# Changing a minibinder against the flagellar chaperone FliS

The target was the flagellar secretion chaperone FliS from Eubacteriales.

Target sequence: MLENPYQQYKQISIMTASPGELTLMLYDGCLKQIGLANKFIDSHEKKNIALQKAQAILTELMSTLDMDYEISYNLFHMYEFIFRLLVHANIKNSKEDLDHASALLSDLRQAWAETVNKHRRGLHNDE

Starting binder sequence: EEEEDDVDEVVALYREALRSKDTRERNGDILALLERALRDASDDDDDSSSTAARILRRAIRRFNQ

Modelled complex:
Amino acid sequence: MLENPYQQYKQISIMTASPGELTLMLYDGCLKQIGLANKFIDSHEKKNIALQKAQAILTELMSTLDMDYEISYNLFHMYEFIFRLLVHANIKNSKEDLDHASALLSDLRQAWAETVNKHRRGLHNDE
Amino acid sequence: EEEEDDVDEVVALYREALRSKDTRERNGDILALLERALRDASDDDDDSSSTAARILRRAIRRFNQ
Repeated sequence: MLENPYQQYKQISIMTASPGELTLMLYDGCLKQIGLANKFIDSHEKKNIALQKAQAILTELMSTLDMDYEISYNLFHMYEFIFRLLVHANIKNSKEDLDHASALLSDLRQAWAETVNKHRRGLHNDE
Repeated sequence: EEEEDDVDEVVALYREALRSKDTRERNGDILALLERALRDASDDDDDSSSTAARILRRAIRRFNQ
């Protein structure tokens, strides 16, 4: 089976993605890792690896956030809260904490995606 | 090299893009639009144009509780 066309498609998408689209890719990656941790709750090693990856993504989101905007403070605190939910979920093997983290991040992703779409339409209309 | 999850690849490429591109200026536009949407949506609207603001307001309220 040809993996190269799929791999080439992904690399081109990332290289041409707007910053807003890259952020969506990070949200999706984080949600995927939380889902894997939920699936592998009984395997401390697999669960821990997935949560470490999810936490790394949240750290990247927090460290690259532009704090010149008032809404950035709300986003930062929500990212930090999700991060802490993942830490507690890992220690306690809590699916409830994973579900809470996933639900909040999904809300953020949905709002971000809608705004990216509005921004793209606005650029198109202005030009 | 070992083949990793799609997530590791995306994170690595994201970090490369931030280091080699001027990507911060585009996220500022998204943040400004989100901030404006929150400001404009003072109550529940039945329109899809306010969905992002309603979702984000709900997330902020839940977090602050």

All structures and outcomes here came from computer prediction, and nothing was measured in a laboratory.

## T51P

The first variant, T51P in the binder's third helix, left predicted affinity about the same as that of the starting design, which remained the current lead. Threonine had rested against the target's E114, whereas proline only grazed it. That contact apparently contributed little.

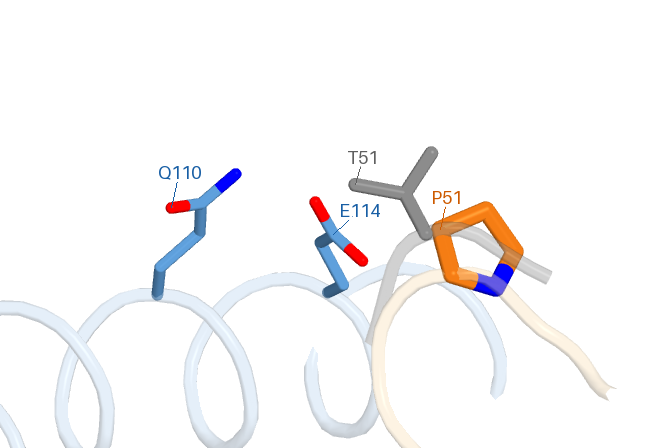
T51P near the target's Q110 and E114, with the old side chain in gray, the new one in orange and target residues in blue. Dashes in these pictures mark polar contacts in a single prediction; the discussion ignores those that don't recur across predictions.

## L31R

L31R, in the second helix, was predicted to be harmful and was dropped. Leucine had nestled against the target's Y69, I71 and W112. The variant could not be placed reliably, so its contacts are unknown, but a charged arginine probably suited this aromatic and aliphatic patch poorly.

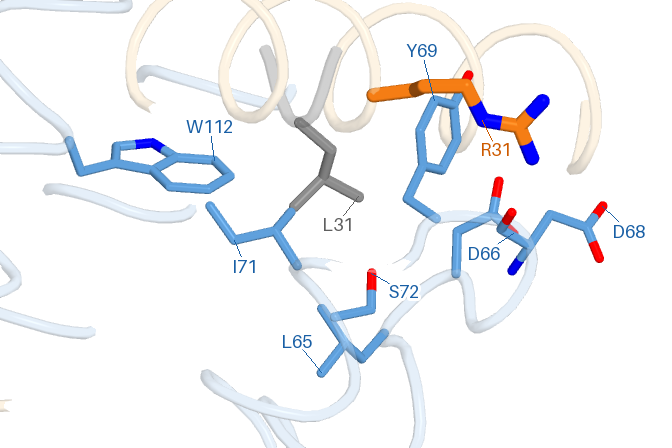
L31R laid onto the earlier design's pose, with target residues including Y69, I71 and W112.

## L13Y and L33T

Together, L13Y and L33T made no real difference to predicted binding, and neither was kept. In the first helix, tyrosine preserved leucine's contact with the target's I14 and also reached M15. In the second, threonine stayed against the target's T115 and H119 and hydrogen bonded to the histidine. Additional contacts did not amount to a better design.

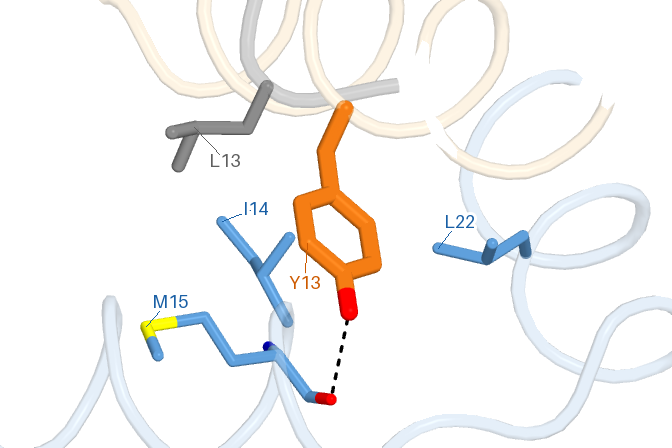
L13Y beside the target's I14, M15 and L22.

## V10P and L18F

The first-helix changes V10P and L18F were predicted to be harmless as a pair, but did not replace the lead. Valine had touched the target's M25, while proline merely brushed L26. Phenylalanine kept leucine's contact with the target's T64 and added P19, and the binder's L56 met the target's M78. Gains and losses may have cancelled, or all may have been minor.

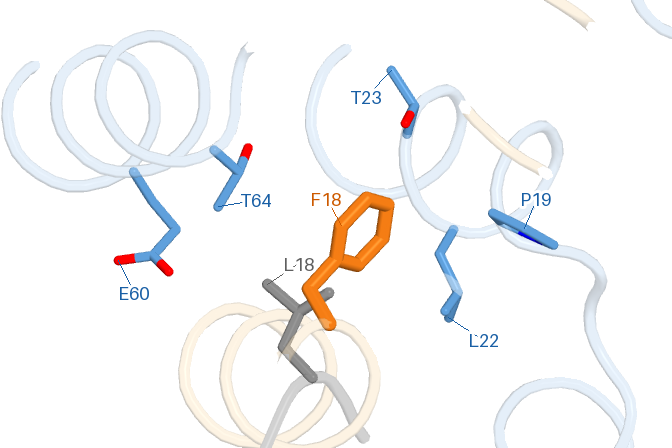
L18F with the target's P19, L22, T23, E60 and T64.

## L56K and F63R

Predicted binding was weaker with L56K and F63R, both in the third helix, and the pair was discarded. Leucine had lain against the target's I71, and phenylalanine against H77, M78 and F81. No trustworthy arrangement emerged for the variant. Placing positive charges on this largely hydrophobic surface was a plausible cause, though the blame could not be divided.

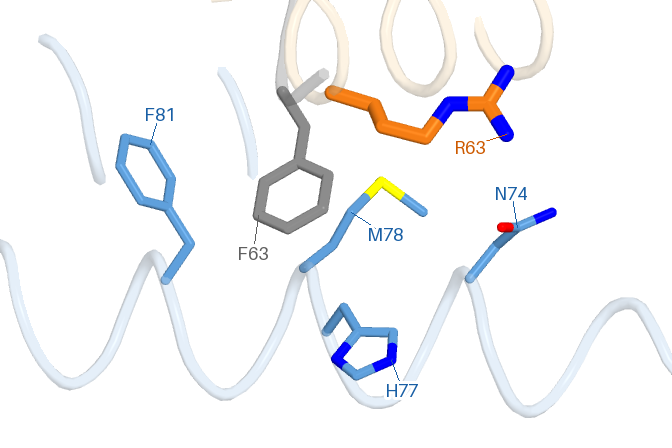
F63R laid onto the earlier design's pose, beside the target's N74, H77, M78 and F81.

## R26G

With R26G in the second helix, predicted affinity held steady, and the lead was unchanged. Arginine had leaned on the target's P19, which glycine hardly reached. The binder's T23 also lost P19, while its D29 gained a hydrogen bond to the target's H119. The long side chain seemed dispensable.

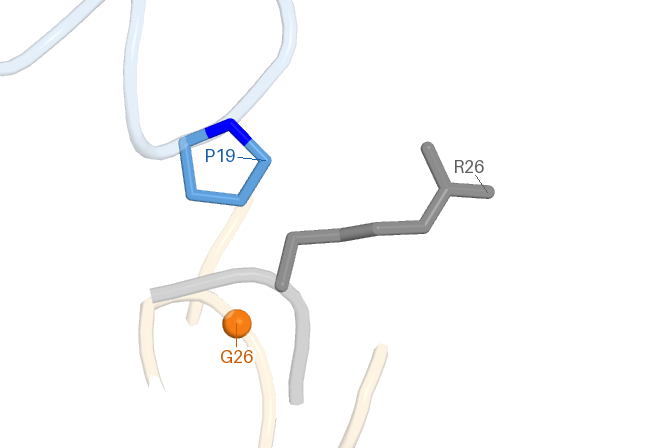
R26G next to the target's P19.

## L31V

L31V was expected to reduce affinity and was not kept. As with arginine, the binder's placement became uncertain once leucine no longer met the target's Y69, I71 and W112. Valine is hydrophobic too, but shorter, branched nearer the backbone and less comfortable in a helix. Both substitutions suggested that this site needed leucine's shape as well as its nonpolar character.

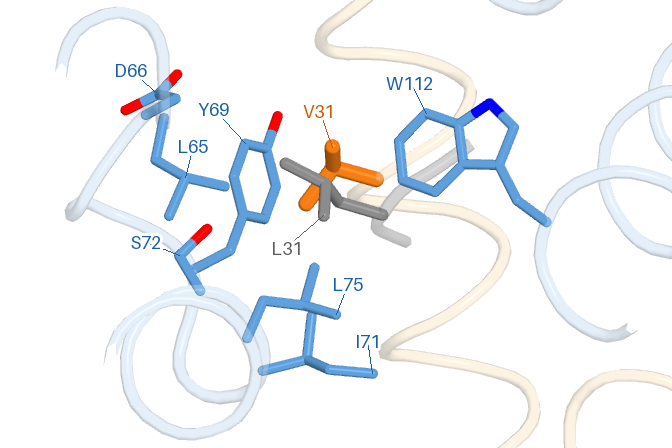
L31V among target residues including Y69, I71, L75 and W112.

## I55Y

Predicted affinity was far higher with I55Y in the third helix, and this variant became the current lead. Tyrosine touched the target's D107, Q110 and A111, just as isoleucine had. Its broad ring and polar hydroxyl may have better suited this partly polar surface.

The surroundings shifted too. The binder's R58 settled against the target's D107, its A59 met L108, and its E35 hydrogen bonded to the backbone of I71. Meanwhile, the binder's V10 and A52 lost their packing on the target's M25 and E114, respectively. Some of the benefit may therefore have come from reseating the binder.

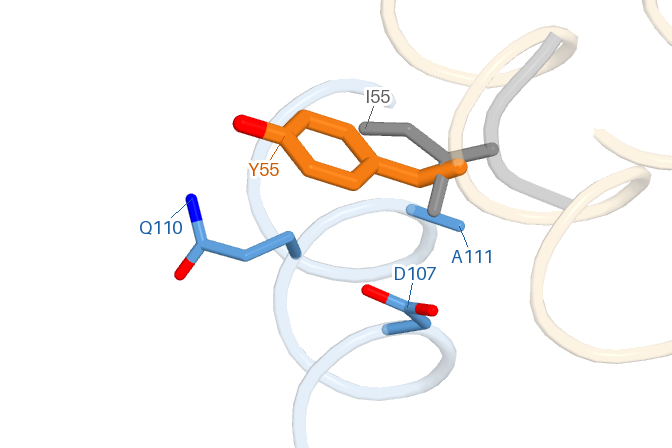
I55Y against the target's D107, Q110 and A111.

## L33Q and L34G

Combining L33Q and L34G in the second helix made predicted binding much weaker, so the lead stood. Glutamine gave up leucine's contact with the target's T115 but stayed on H119, hydrogen bonding to its side chain and backbone. In the lead, L34 had sat against the target's I71 and A111, while glycine only skimmed I71 and T115.

Neither the new hydrogen bonds nor a salt bridge from the binder's E4 to the target's K53 compensated. Glycine could have left a cavity and loosened the helix, but this variant did not separate the two changes.

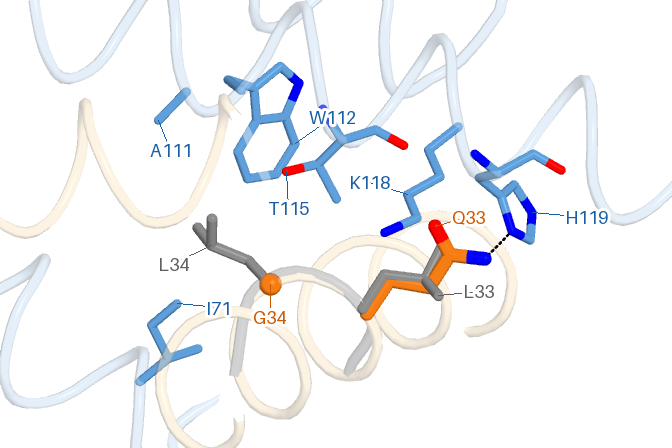
L33Q and L34G with the target's I71, A111, W112, T115, K118 and H119.

## L38V

L38V, further along the second helix, lowered predicted affinity and was set aside. Leucine had been just within reach of the target's I71 and N74, and valine retained only a faint touch on I71. The binder's E35 lost its hydrogen bond to that residue's backbone, and its Y55 traded the target's D107 for E114. Despite a new salt bridge from the binder's D6 to the target's K32, shortening this side chain seemed to unsettle the fit.

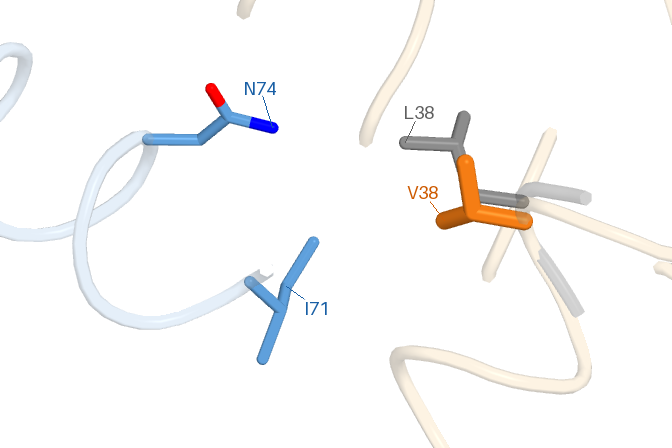
L38V near the target's I71 and N74.

## E1F

E1F, at the binder's N-terminus ahead of the first helix, was expected to enhance affinity and joined I55Y in the current lead. Glutamate had made only glancing contact with the target's K46, and phenylalanine found no consistent partner. The contacts did not explain this gain.

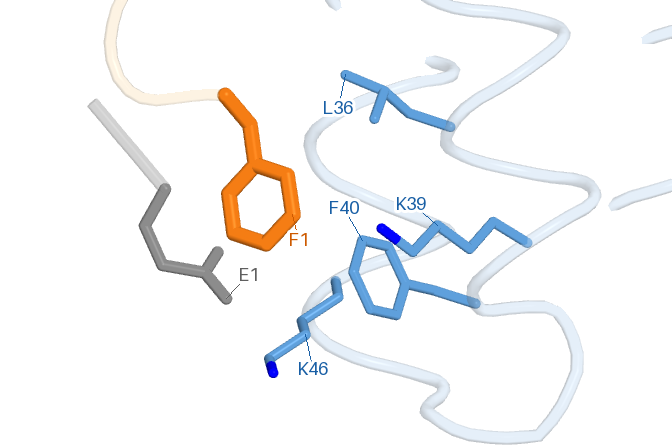
E1F with the target's L36, K39, F40 and K46.

## G28A

Predicted binding was essentially unchanged by G28A in the second helix, and it was not carried forward. Alanine's methyl group rested on the target's Y69, which glycine had scarcely touched. There was evidently room for it, but little to gain.

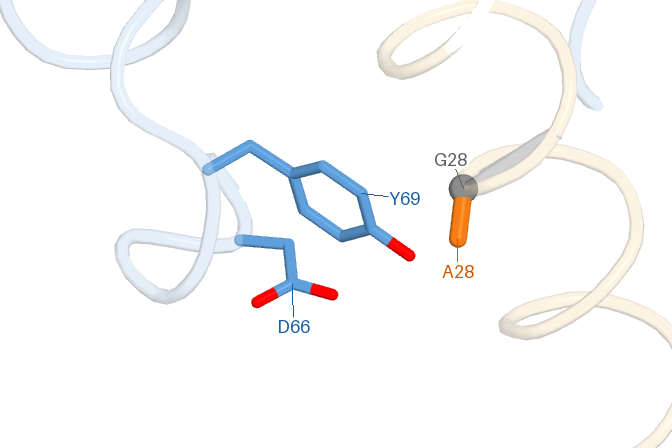
G28A beside the target's D66 and Y69.

## F63I

F63I was predicted to be harmful, so the lead kept its phenylalanine. Isoleucine still touched the target's H77, M78 and F81. Elsewhere, the binder's L56 gained the target's M78 and its L34 lost A111. Having the same neighbours does not ensure the same fit: a flat aromatic ring probably complemented the histidine, methionine and phenylalanine better than a smaller, branched side chain.

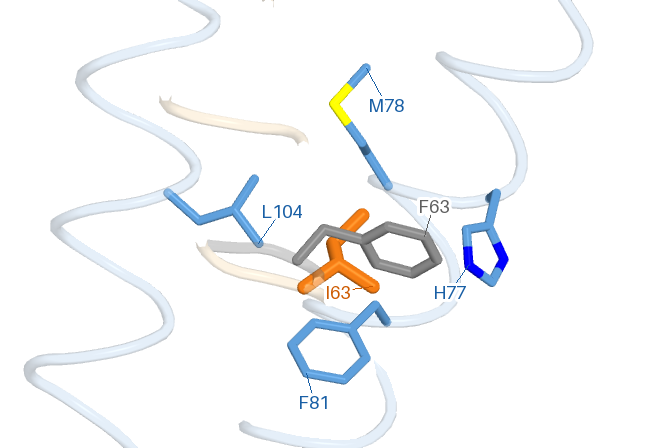
F63I among the target's H77, M78, F81 and L104.

## E35T

E35T, in the second helix, had a neutral effect on predicted affinity and was not adopted. Glutamate had hydrogen bonded to the backbone of the target's E70 and I71, while lying close to E70's own negative charge. Threonine removed that pairing of like charges and still touched E70, but kept only the hydrogen bond to I71. The binder's L34 gained the target's W112 and T115, and its L38 gained I71. Relief from repulsion may have been offset by the lost bond.

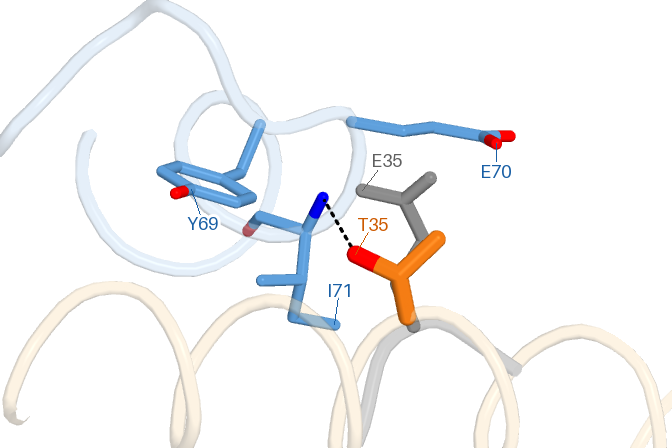
E35T with the target's Y69, E70 and I71.

## L34A

On its own, L34A gave weaker predicted binding and was rejected. Leucine had spanned the target's I71 and A111, whereas alanine touched only T115, although the binder's L56 picked up A111. Because alanine favors helices, lost hydrophobic bulk was the likelier cause. That reading also fitted the earlier variant containing L34G.

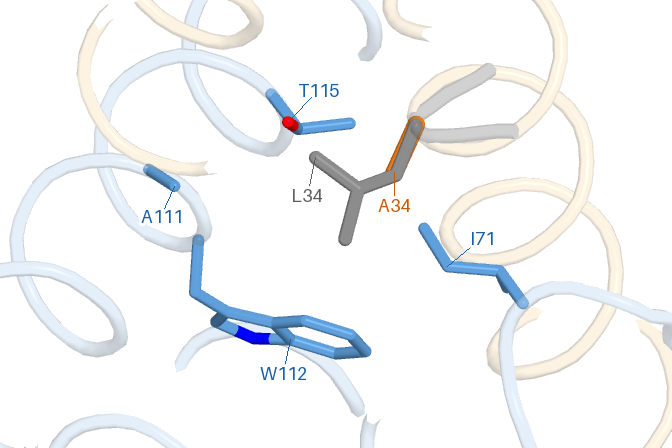
L34A with the target's I71, A111, W112 and T115.

## D5L and Y55A

Predicted affinity was lower for D5L with Y55A, and the lead did not change. In the first helix, aspartate had grazed the target's K10, and leucine made similarly faint contacts with K10, I14, M25 and G29. Alanine at position 55 kept the target's Q110 and A111 but lost D107. Among other shifts, the binder's L34 exchanged the target's I71 for W112 and T115. Removing the tyrosine was the natural suspect after I55Y, though D5L was never tested alone.

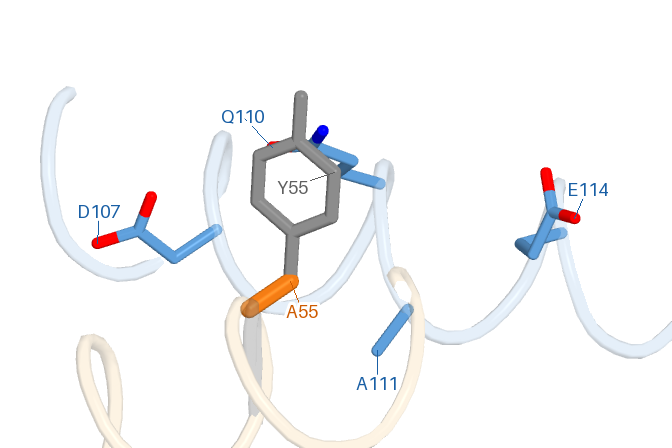
Y55A facing the target's D107, Q110, A111 and E114.

## V7L and A52P

V7L with A52P was expected to reduce affinity sharply, and both were dropped. Leucine in the first helix kept valine's contact with the target's I57. Proline in the third kept alanine's contact with the target's A111 and added E114 and T115. The binder's Y14 even gained a hydrogen bond to the target's T64, so the contacts offered no clear explanation. Proline may have strained or crowded this spot, but a cost from leucine could not be excluded.

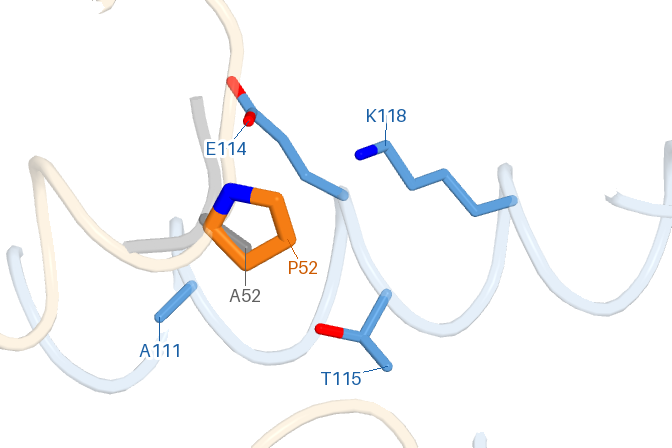
A52P beside the target's A111, E114, T115 and K118.

## R26K and L38Y

R26K and L38Y together were predicted to be helpful, and both entered the current lead. Lysine only brushed the target's P19 and H119, where arginine had rested on P19. Tyrosine turned leucine's marginal contacts with the target's I71 and N74 into close packing and extended to M78. The binder's L34 gained the target's L75 and W112, and its Y14 hydrogen bonded to T64, while its A32 and A52 lost Y69 and A111, respectively.

Tyrosine filling unused space would agree with the predicted loss from L38V and the neutral result of R26G. Still, the gain was shown only for the pair.

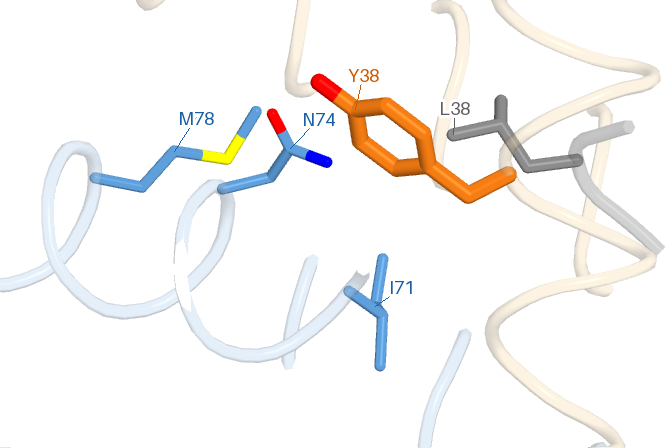
L38Y against the target's I71, N74 and M78.

## V7F and K26E

V7F with K26E left predicted affinity roughly level, and the lead was retained. Phenylalanine kept valine's contact with the target's I57 and added G29 and K32. Glutamate settled against the target's P19 and H119, which lysine had only skimmed. However, the binder's Y14 lost its packing on the target's T23 and E60, possibly offsetting these additions.

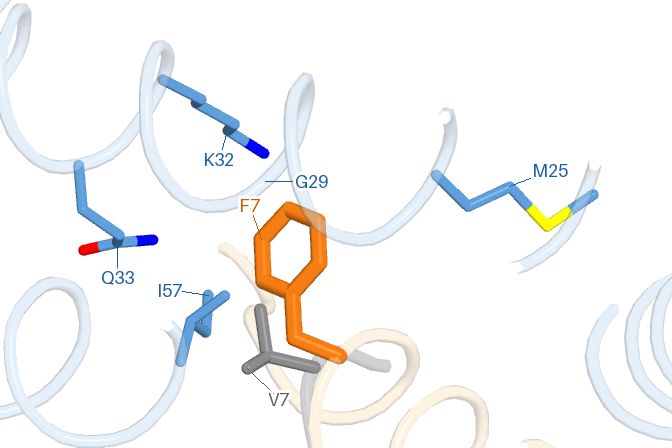
V7F with the target's M25, G29, K32, Q33 and I57.

## What the predictions favor against FliS

The best design carried E1F, R26K, L38Y and I55Y. Its predicted binding was far stronger than that of the starting design, and its interface was modelled with confidence.

Final binder sequence: FEEEDDVDEVVALYREALRSKDTREKNGDILALLERAYRDASDDDDDSSSTAARYLRRAIRRFNQ

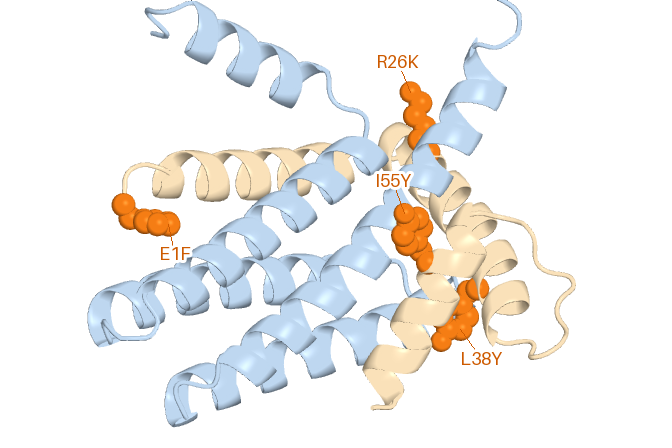
The whole final complex, with the target in pale blue, the binder in pale orange and side chains that differ from the start as orange spheres.

The predictions favored a hydrophobic core on the binder's second helix. Leucine suited position 31, against the target's Y69, I71 and W112, and position 34, against I71, L75, A111, W112 and T115. Large aromatic side chains were favored around it: tyrosine at 55 over the target's D107, Q110, A111 and E114, and phenylalanine at 63 against H77, M78 and F81. Tyrosine at 38, reaching the target's I71, N74 and M78, was favored in company with R26K. F1 was also preferred, for no evident structural reason.

Other contacts in the final model were never changed directly, so their importance remained untested. The binder's I30 lay against the target's W112, T115, V116 and H119, and its Y14 covered L22, T23, L26, E60 and T64. The binder's R15 formed a salt bridge with the target's E60, as its R58 and R62 did with D107.

Binder positions 26, 28, 35 and 51 tolerated the single changes tried. The predictions argued against smaller side chains at 31, 34, 38 and 63, and against arginine at 31. They also disfavored the pairs L56K with F63R, L33Q with L34G, D5L with Y55A, and V7L with A52P. Overall, they favored filling the target's hydrophobic surface with well-shaped side chains over simply adding contacts or hydrogen bonds at its edges.